The target is Activator of Hsp90 ATPase homologue 1/2-like C-terminal domain-containing protein, from Actinomycetes.

Target sequence: MTTTPSGFFQRRAEGPAVSFQRTFRAPAADVWDAITESDRLARWIGYWTGDPADGHVQFTMNAEGDENMTPARYDIRRCEPPTVLQVHTTDDFGTWDLIAELTEVEGVTTLTLSQIIDDVATIENTGPGWEYYLDRLVAAATGADPELIDFDDYYPAQQAYYLGIQQEVVDAG

Starting binder sequence: GIREALEELLEASQRRDKEAVIAALERLVEELREERNEELLEIFEHIRDIRAYDPNFLAYQVRRGMKIYDEQ

All structures and binding changes here were computed by a model that assesses predicted interfaces, and none was measured.

The first step made Arg16Ile/Tyr53Ala in the binder's loops, and predicted binding went far down. Arg16 had formed a salt bridge with the target's Asp91 and a hydrogen bond to the backbone of its Thr70, while Tyr53 had rested against target Phe93. Isoleucine cannot supply those polar bonds, and alanine has no ring. The variant could not be placed reliably, so either loss might have been responsible.

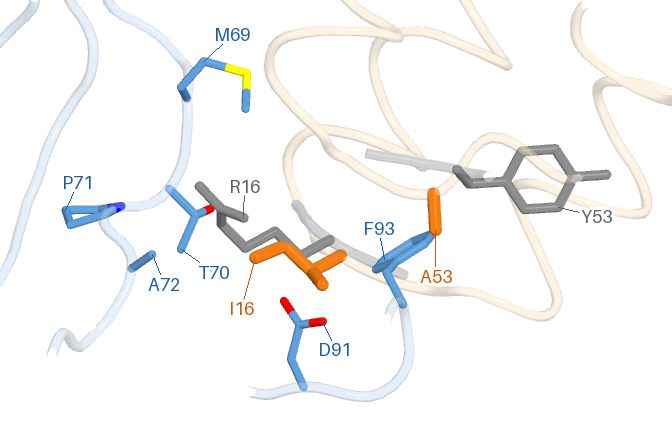
Arg16Ile/Tyr53Ala laid onto the earlier pose near target Thr70, Asp91 and Phe93, with old side chains gray, new ones orange and target residues blue. These views use one predicted model apiece and draw its polar contacts as dashes; the discussion ignores those that don't recur across predictions.

What Gln14Arg/Ala59Gln did to predicted binding was weaken it. Gln14, in the binder's first helix, had hydrogen-bonded to target Asp66 and nestled against that residue, Asn68 and Met69. Arginine retained only a backbone hydrogen bond to target Thr70. In the fourth helix, Gln59 made fuller contact with target Met69 than alanine had, but elsewhere binder Arg63 lost its salt bridge to target Asp66. The poorer grip on this target loop may have outweighed the gain.

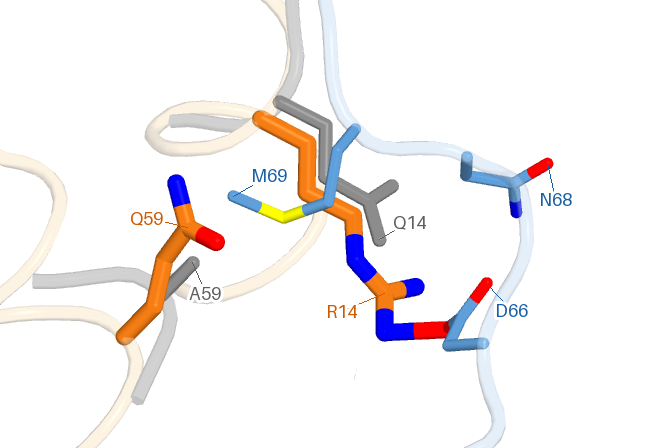
Gln14Arg/Ala59Gln beside target Asp66, Asn68 and Met69.

Carrying Phe57Tyr/Arg63Leu, both in the fourth helix, the binder was expected to be much weaker than the working design. Phe57 had leaned on target Phe151, and Arg63 had paired with target Asp66. No dependable pose emerged. Leucine's lack of charge and tyrosine's added hydroxyl beside a nonpolar ring were both plausible causes.

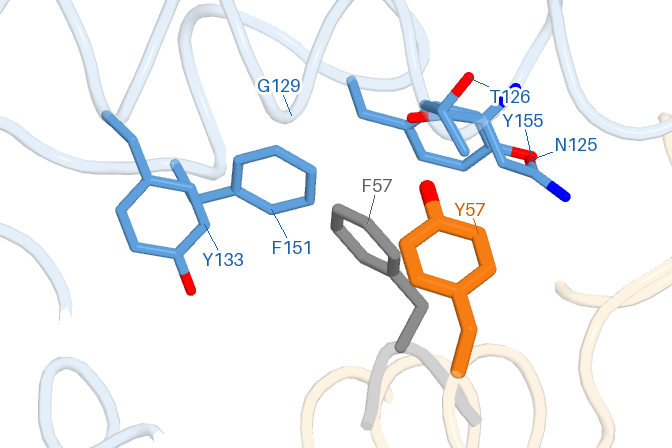
Phe57Tyr laid onto the earlier pose among target Asn125, Gly129, Tyr133 and Phe151.

With Gln14Trp/Arg64Leu, modelled binding went down. Tryptophan preserved the backbone bonds to target Thr70 and the contacts with target Asn68 and Met69, but let go of target Asp66. In the fourth helix, Arg64 had only grazed the target's Tyr155 and Pro156, and leucine merely brushed its Asp152. Both changes put greasier side chains near acidic residues, perhaps a poor trade.

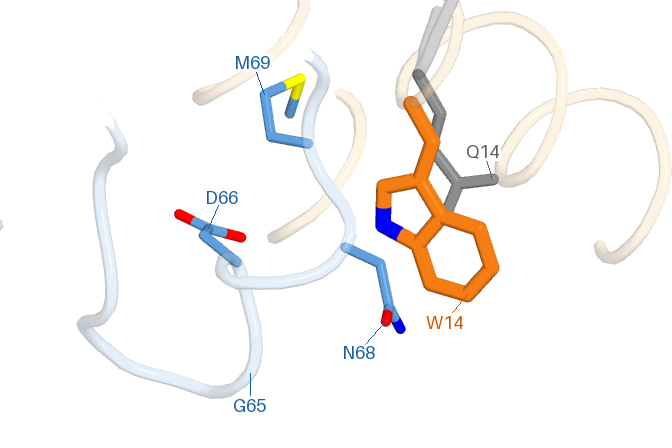
Gln14Trp beside target Asp66, Asn68 and Met69.

The effect of Arg16His/Pro55Ile was to weaken predicted binding greatly. His16 still touched target Thr70, but lacked arginine's hydrogen bond to that backbone and its salt bridge to target Asp91, as might be expected of a shorter, mostly neutral side chain. Ile55 met target Phe93 just as proline had. The visible losses were therefore at position 16, although removing a rigid proline from the start of the fourth helix could also have mattered.

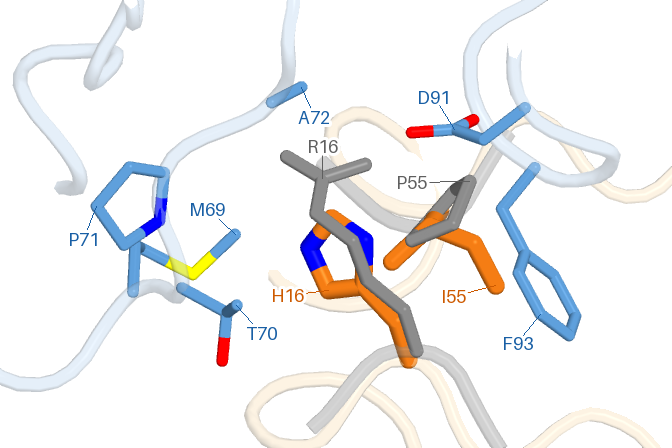
Arg16His/Pro55Ile near target Thr70, Asp91 and Phe93.

With Arg64His alone, the binder was predicted to be far weaker than the working design. Arginine's contact with target Tyr155 and Pro156 had been marginal, yet the histidine variant had no trustworthy pose. The contacts did not explain so large a drop. One possibility is that arginine's positive charge helped at a distance on this acidic target.

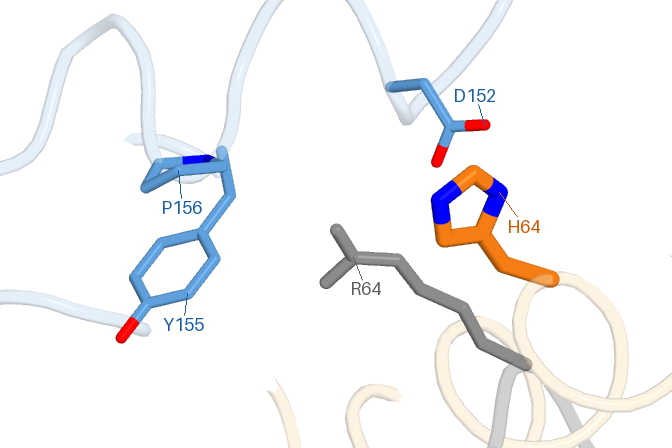
Arg64His near target Asp152, Tyr155 and Pro156.

For Gln14Arg/Val21Met, computed binding fell steeply. Gln14 had fitted along the target loop from Asp66 to Thr70, and Val21, in the second helix, had sat against target Phe93. The new complex was too uncertain to interpret. Since Gln14Arg had fared less badly with a different partner, the longer methionine may have added trouble where compact valine had fitted.

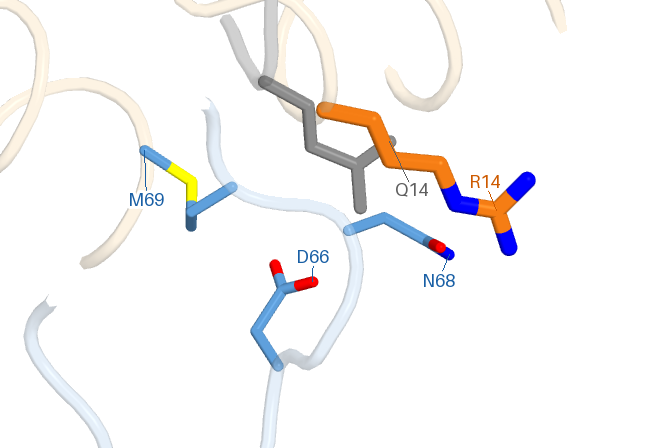
Gln14Arg laid onto the earlier pose beside target Asp66, Asn68 and Met69.

What Asp17Phe/Ala52Val did was sharply weaken predicted binding. Both positions lay in binder loops, Asp17 just within reach of target Phe93 and Ala52 against target Ala121 and Thr122. The model found no convincing placement. Branched valine may have crowded a space suited to alanine, or phenylalanine may have disturbed its own loop.

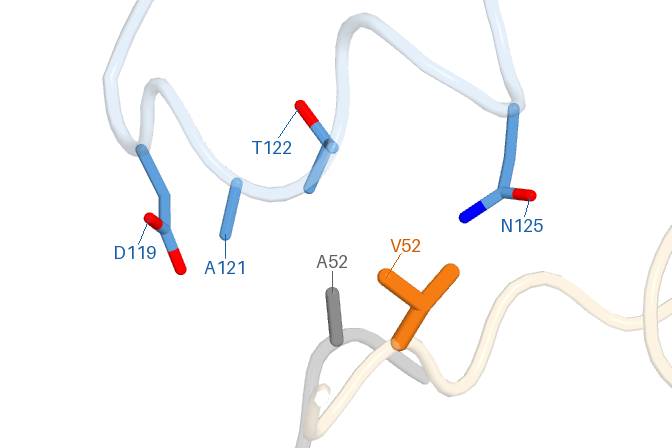
Ala52Val near target Ala121, Thr122 and Asn125.

Carrying Pro55Gln/Phe57Gln, the binder was expected to hold much more weakly than the working design. Pro55 and Phe57 had presented nonpolar rings to the target's Phe93 and Phe151, respectively. With glutamines there, the pose was unresolved. Polar amides are costly to bury without hydrogen-bond partners, which could explain the drop.

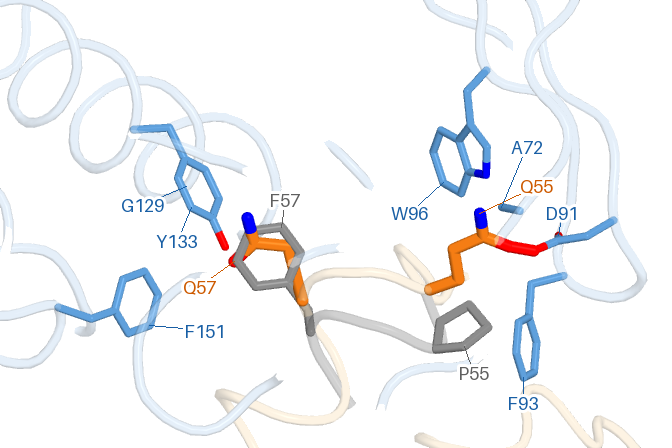
Pro55Gln/Phe57Gln near target Phe93, Trp96, Tyr133 and Phe151.

With Gln14Lys/Tyr60His, predicted binding went up. Lys14 gave up target Asp66 but formed a salt bridge with target Glu67, keeping the contact with target Met69 and the backbone bonds to target Thr70. Losing Asp66 was thus an incomplete explanation for the earlier results at position 14, since arginine and tryptophan had also failed to replace it with another acidic partner.

In the fourth helix, His60 stayed against target Phe151, exchanged tyrosine's hydrogen bond to target Asp152 for one to target Tyr133, and also reached the target's Glu64 and Tyr132. The smaller polar ring seemed to fit more snugly, though the credit could not be divided between the changes. This became the working design.

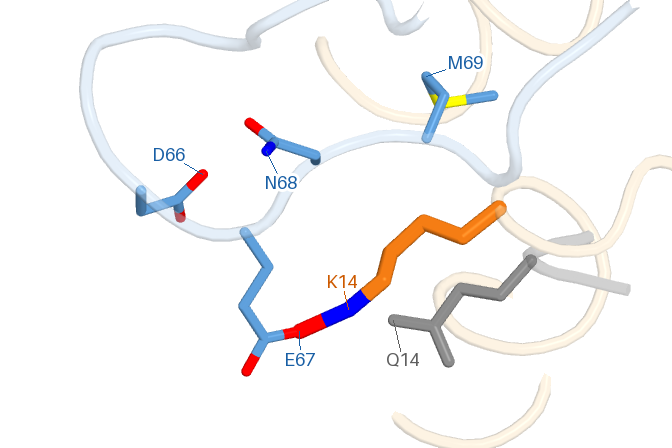
Gln14Lys beside target Asp66, Glu67 and Met69.

The effect of His46Arg/Lys67His was to leave modelled binding about as it was. In the third helix, His46 had hydrogen-bonded to target Glu124 and Gln159, whereas arginine made a salt bridge to Glu124. In the fourth, His67 made no lasting contact where lysine had paired with target Asp152, and binder Lys14 also lost its bridge to target Glu67. Gains and losses may have cancelled, and neither change was kept.

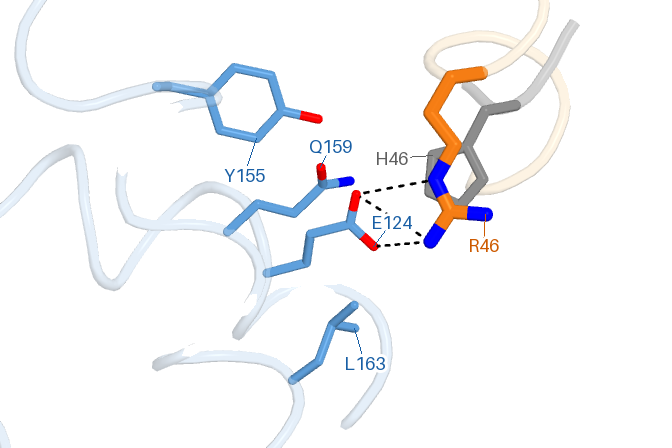
His46Arg near target Glu124 and Gln159.

With Phe57Leu, the binder was predicted to be little different from the working design. In that design, Phe57 lay against the target's Trp96, Thr126, Gly129 and Tyr133. Leucine kept Thr126 and Gly129 and met Asn125 and Phe151 in place of the other target residues. An aromatic ring therefore seemed unnecessary if a nonpolar side chain filled the space. Phenylalanine stayed for the next step.

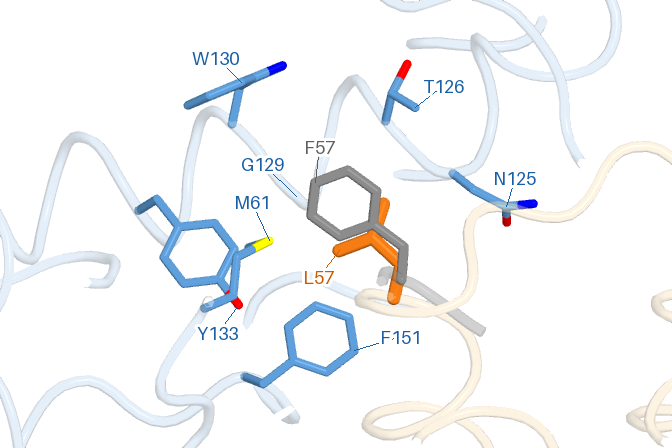
Phe57Leu among target Asn125, Thr126, Gly129 and Phe151.

For Arg16Leu/His60Tyr, predicted binding dropped a long way. Leu16 touched target Thr70 but could not hydrogen-bond to its backbone. The restored Tyr60 kept only target Phe151, losing histidine's contacts with target Glu64 and Tyr132 and its bond to target Tyr133. The binder shifted, and its Lys14 parted from target Glu67. Both changes removed polar links that may have helped set the pose.

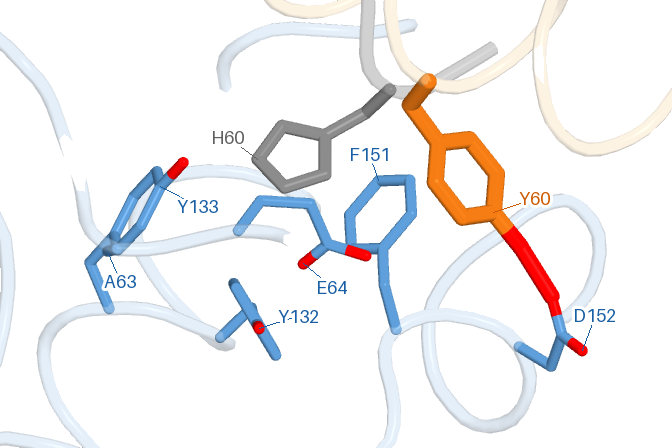
His60Tyr near target Glu64, Tyr132, Tyr133 and Phe151.

What Asn56Thr did to computed binding was strengthen it. Near the start of the fourth helix, Asn56 had touched the target's Met61 and Trp96. Threonine kept Met61, left Trp96 and gained target Met69 and Tyr133. Its methyl group probably suited these largely nonpolar surroundings better than an amide did. Nearby, binder Arg16 moved against target Met69 and Asp91, while binder Lys18 lost a hydrogen bond to the backbone of target Asp92. The gain belonged to this single change, which joined the working design.

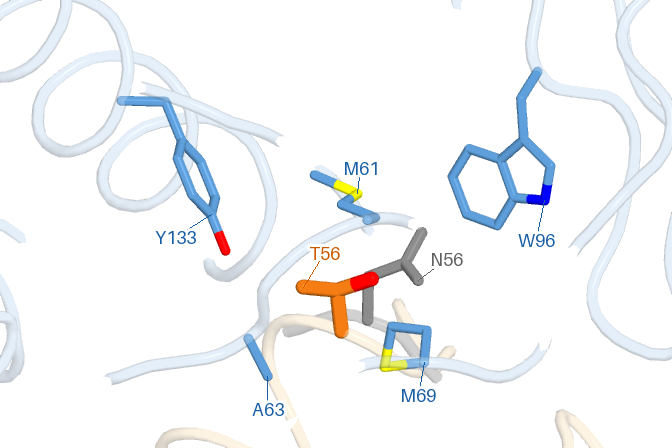
Asn56Thr among target Met61, Met69, Trp96 and Tyr133.

Carrying Phe57Met/Lys67Arg, the binder was predicted to be stronger than the working design. Phe57 had by then been touching target Asn125, Phe151 and Tyr155, and flexible methionine exchanged Tyr155 for target Gly129 while remaining nonpolar. Lys67 had bridged to the target's Asp150 and Asp152, whereas arginine linked its Glu64 and Asp152, spanning separate stretches of the chain. Binder Arg63 also gained a hydrogen bond to the backbone of target Glu64. Either change could have driven the improvement, and both were carried forward.

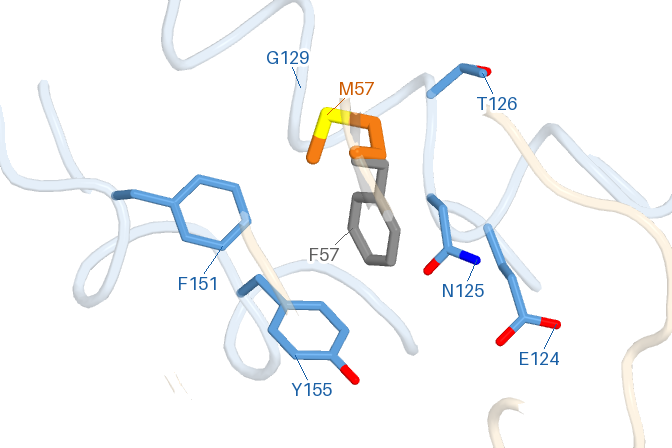
Phe57Met near target Asn125, Gly129, Phe151 and Tyr155.

With Lys18Arg/His60Leu, modelled binding went far down. In the second helix, Arg18 still lay against target Asp92 and Phe93, but lysine's backbone hydrogen bond to Asp92 was gone. Leu60 occupied much the same site as histidine, yet could not reproduce its hydrogen bonds to target Tyr133 and the backbone of target Ala63. Binder Arg63 lost its bond to target Glu64 too. Filling the space at position 60 was apparently not enough, although Lys18Arg may have shared the blame.

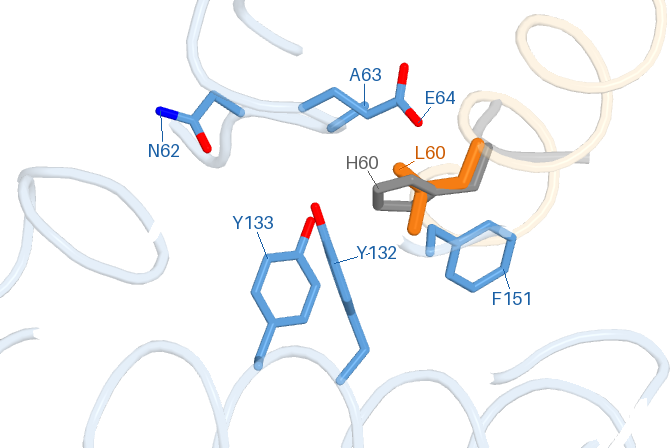
His60Leu among target Ala63, Glu64, Tyr132, Tyr133 and Phe151.

The effect of Gln61Arg was to leave predicted binding roughly unchanged. In the fourth helix, Gln61 had hydrogen-bonded to target Asn125 and Tyr155, while arginine only rested against Tyr155. New contacts elsewhere, from binder Leu10 to target Glu67 and from binder His46 to target Tyr155 and Pro156, may have offset the losses. The change was not kept.

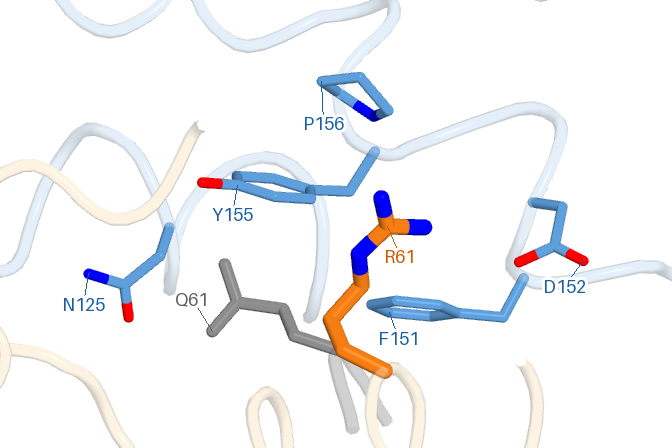
Gln61Arg near target Asn125, Asp152 and Tyr155.

The best design overall combined Gln14Lys/Asn56Thr/Phe57Met/Tyr60His/Lys67Arg. It was predicted to bind far better than the starting design, with a confidently modelled interface.

Final binder sequence: GIREALEELLEASKRRDKEAVIAALERLVEELREERNEELLEIFEHIRDIRAYDPTMLAHQVRRGMRIYDEQ

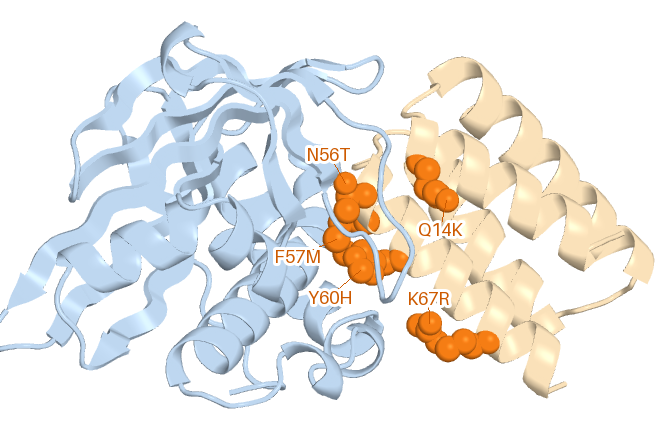
The whole final complex, with the target pale blue, the binder pale orange and side chains that differ from the start as orange spheres.

Against this target, the predictions favored a closely fitted core on the binder's fourth helix. They favored small, partly nonpolar threonine at position 56, against target Met61, Met69 and Tyr133, and a nonpolar side chain at 57, against target Gly129 and Phe151. At 60 they favored histidine, which both filled its site and hydrogen-bonded to target Ala63 and Tyr133. Binder Lys18, Val21, Tyr53 and Pro55 covered target Phe93, and small Ala52 met target Ala121.

Around that core, the predictions favored positive side chains facing the target's acids: Lys14 and Arg63 toward target Glu67, Arg16 toward target Asp91, and Arg67 toward target Glu64 and Asp152. Charge alone seemed insufficient, since arginine at 14 appeared only in poorer variants, and adding it at 46 or 61 brought no net gain.

The clearest change to avoid was Arg64His, which did badly on its own despite arginine's slight contacts at the time. The predictions also disfavored variants that replaced Arg16 or His60, put polar groups at 55 or 57, or added bulk at 21 or 52, though each of those warnings rested on paired changes.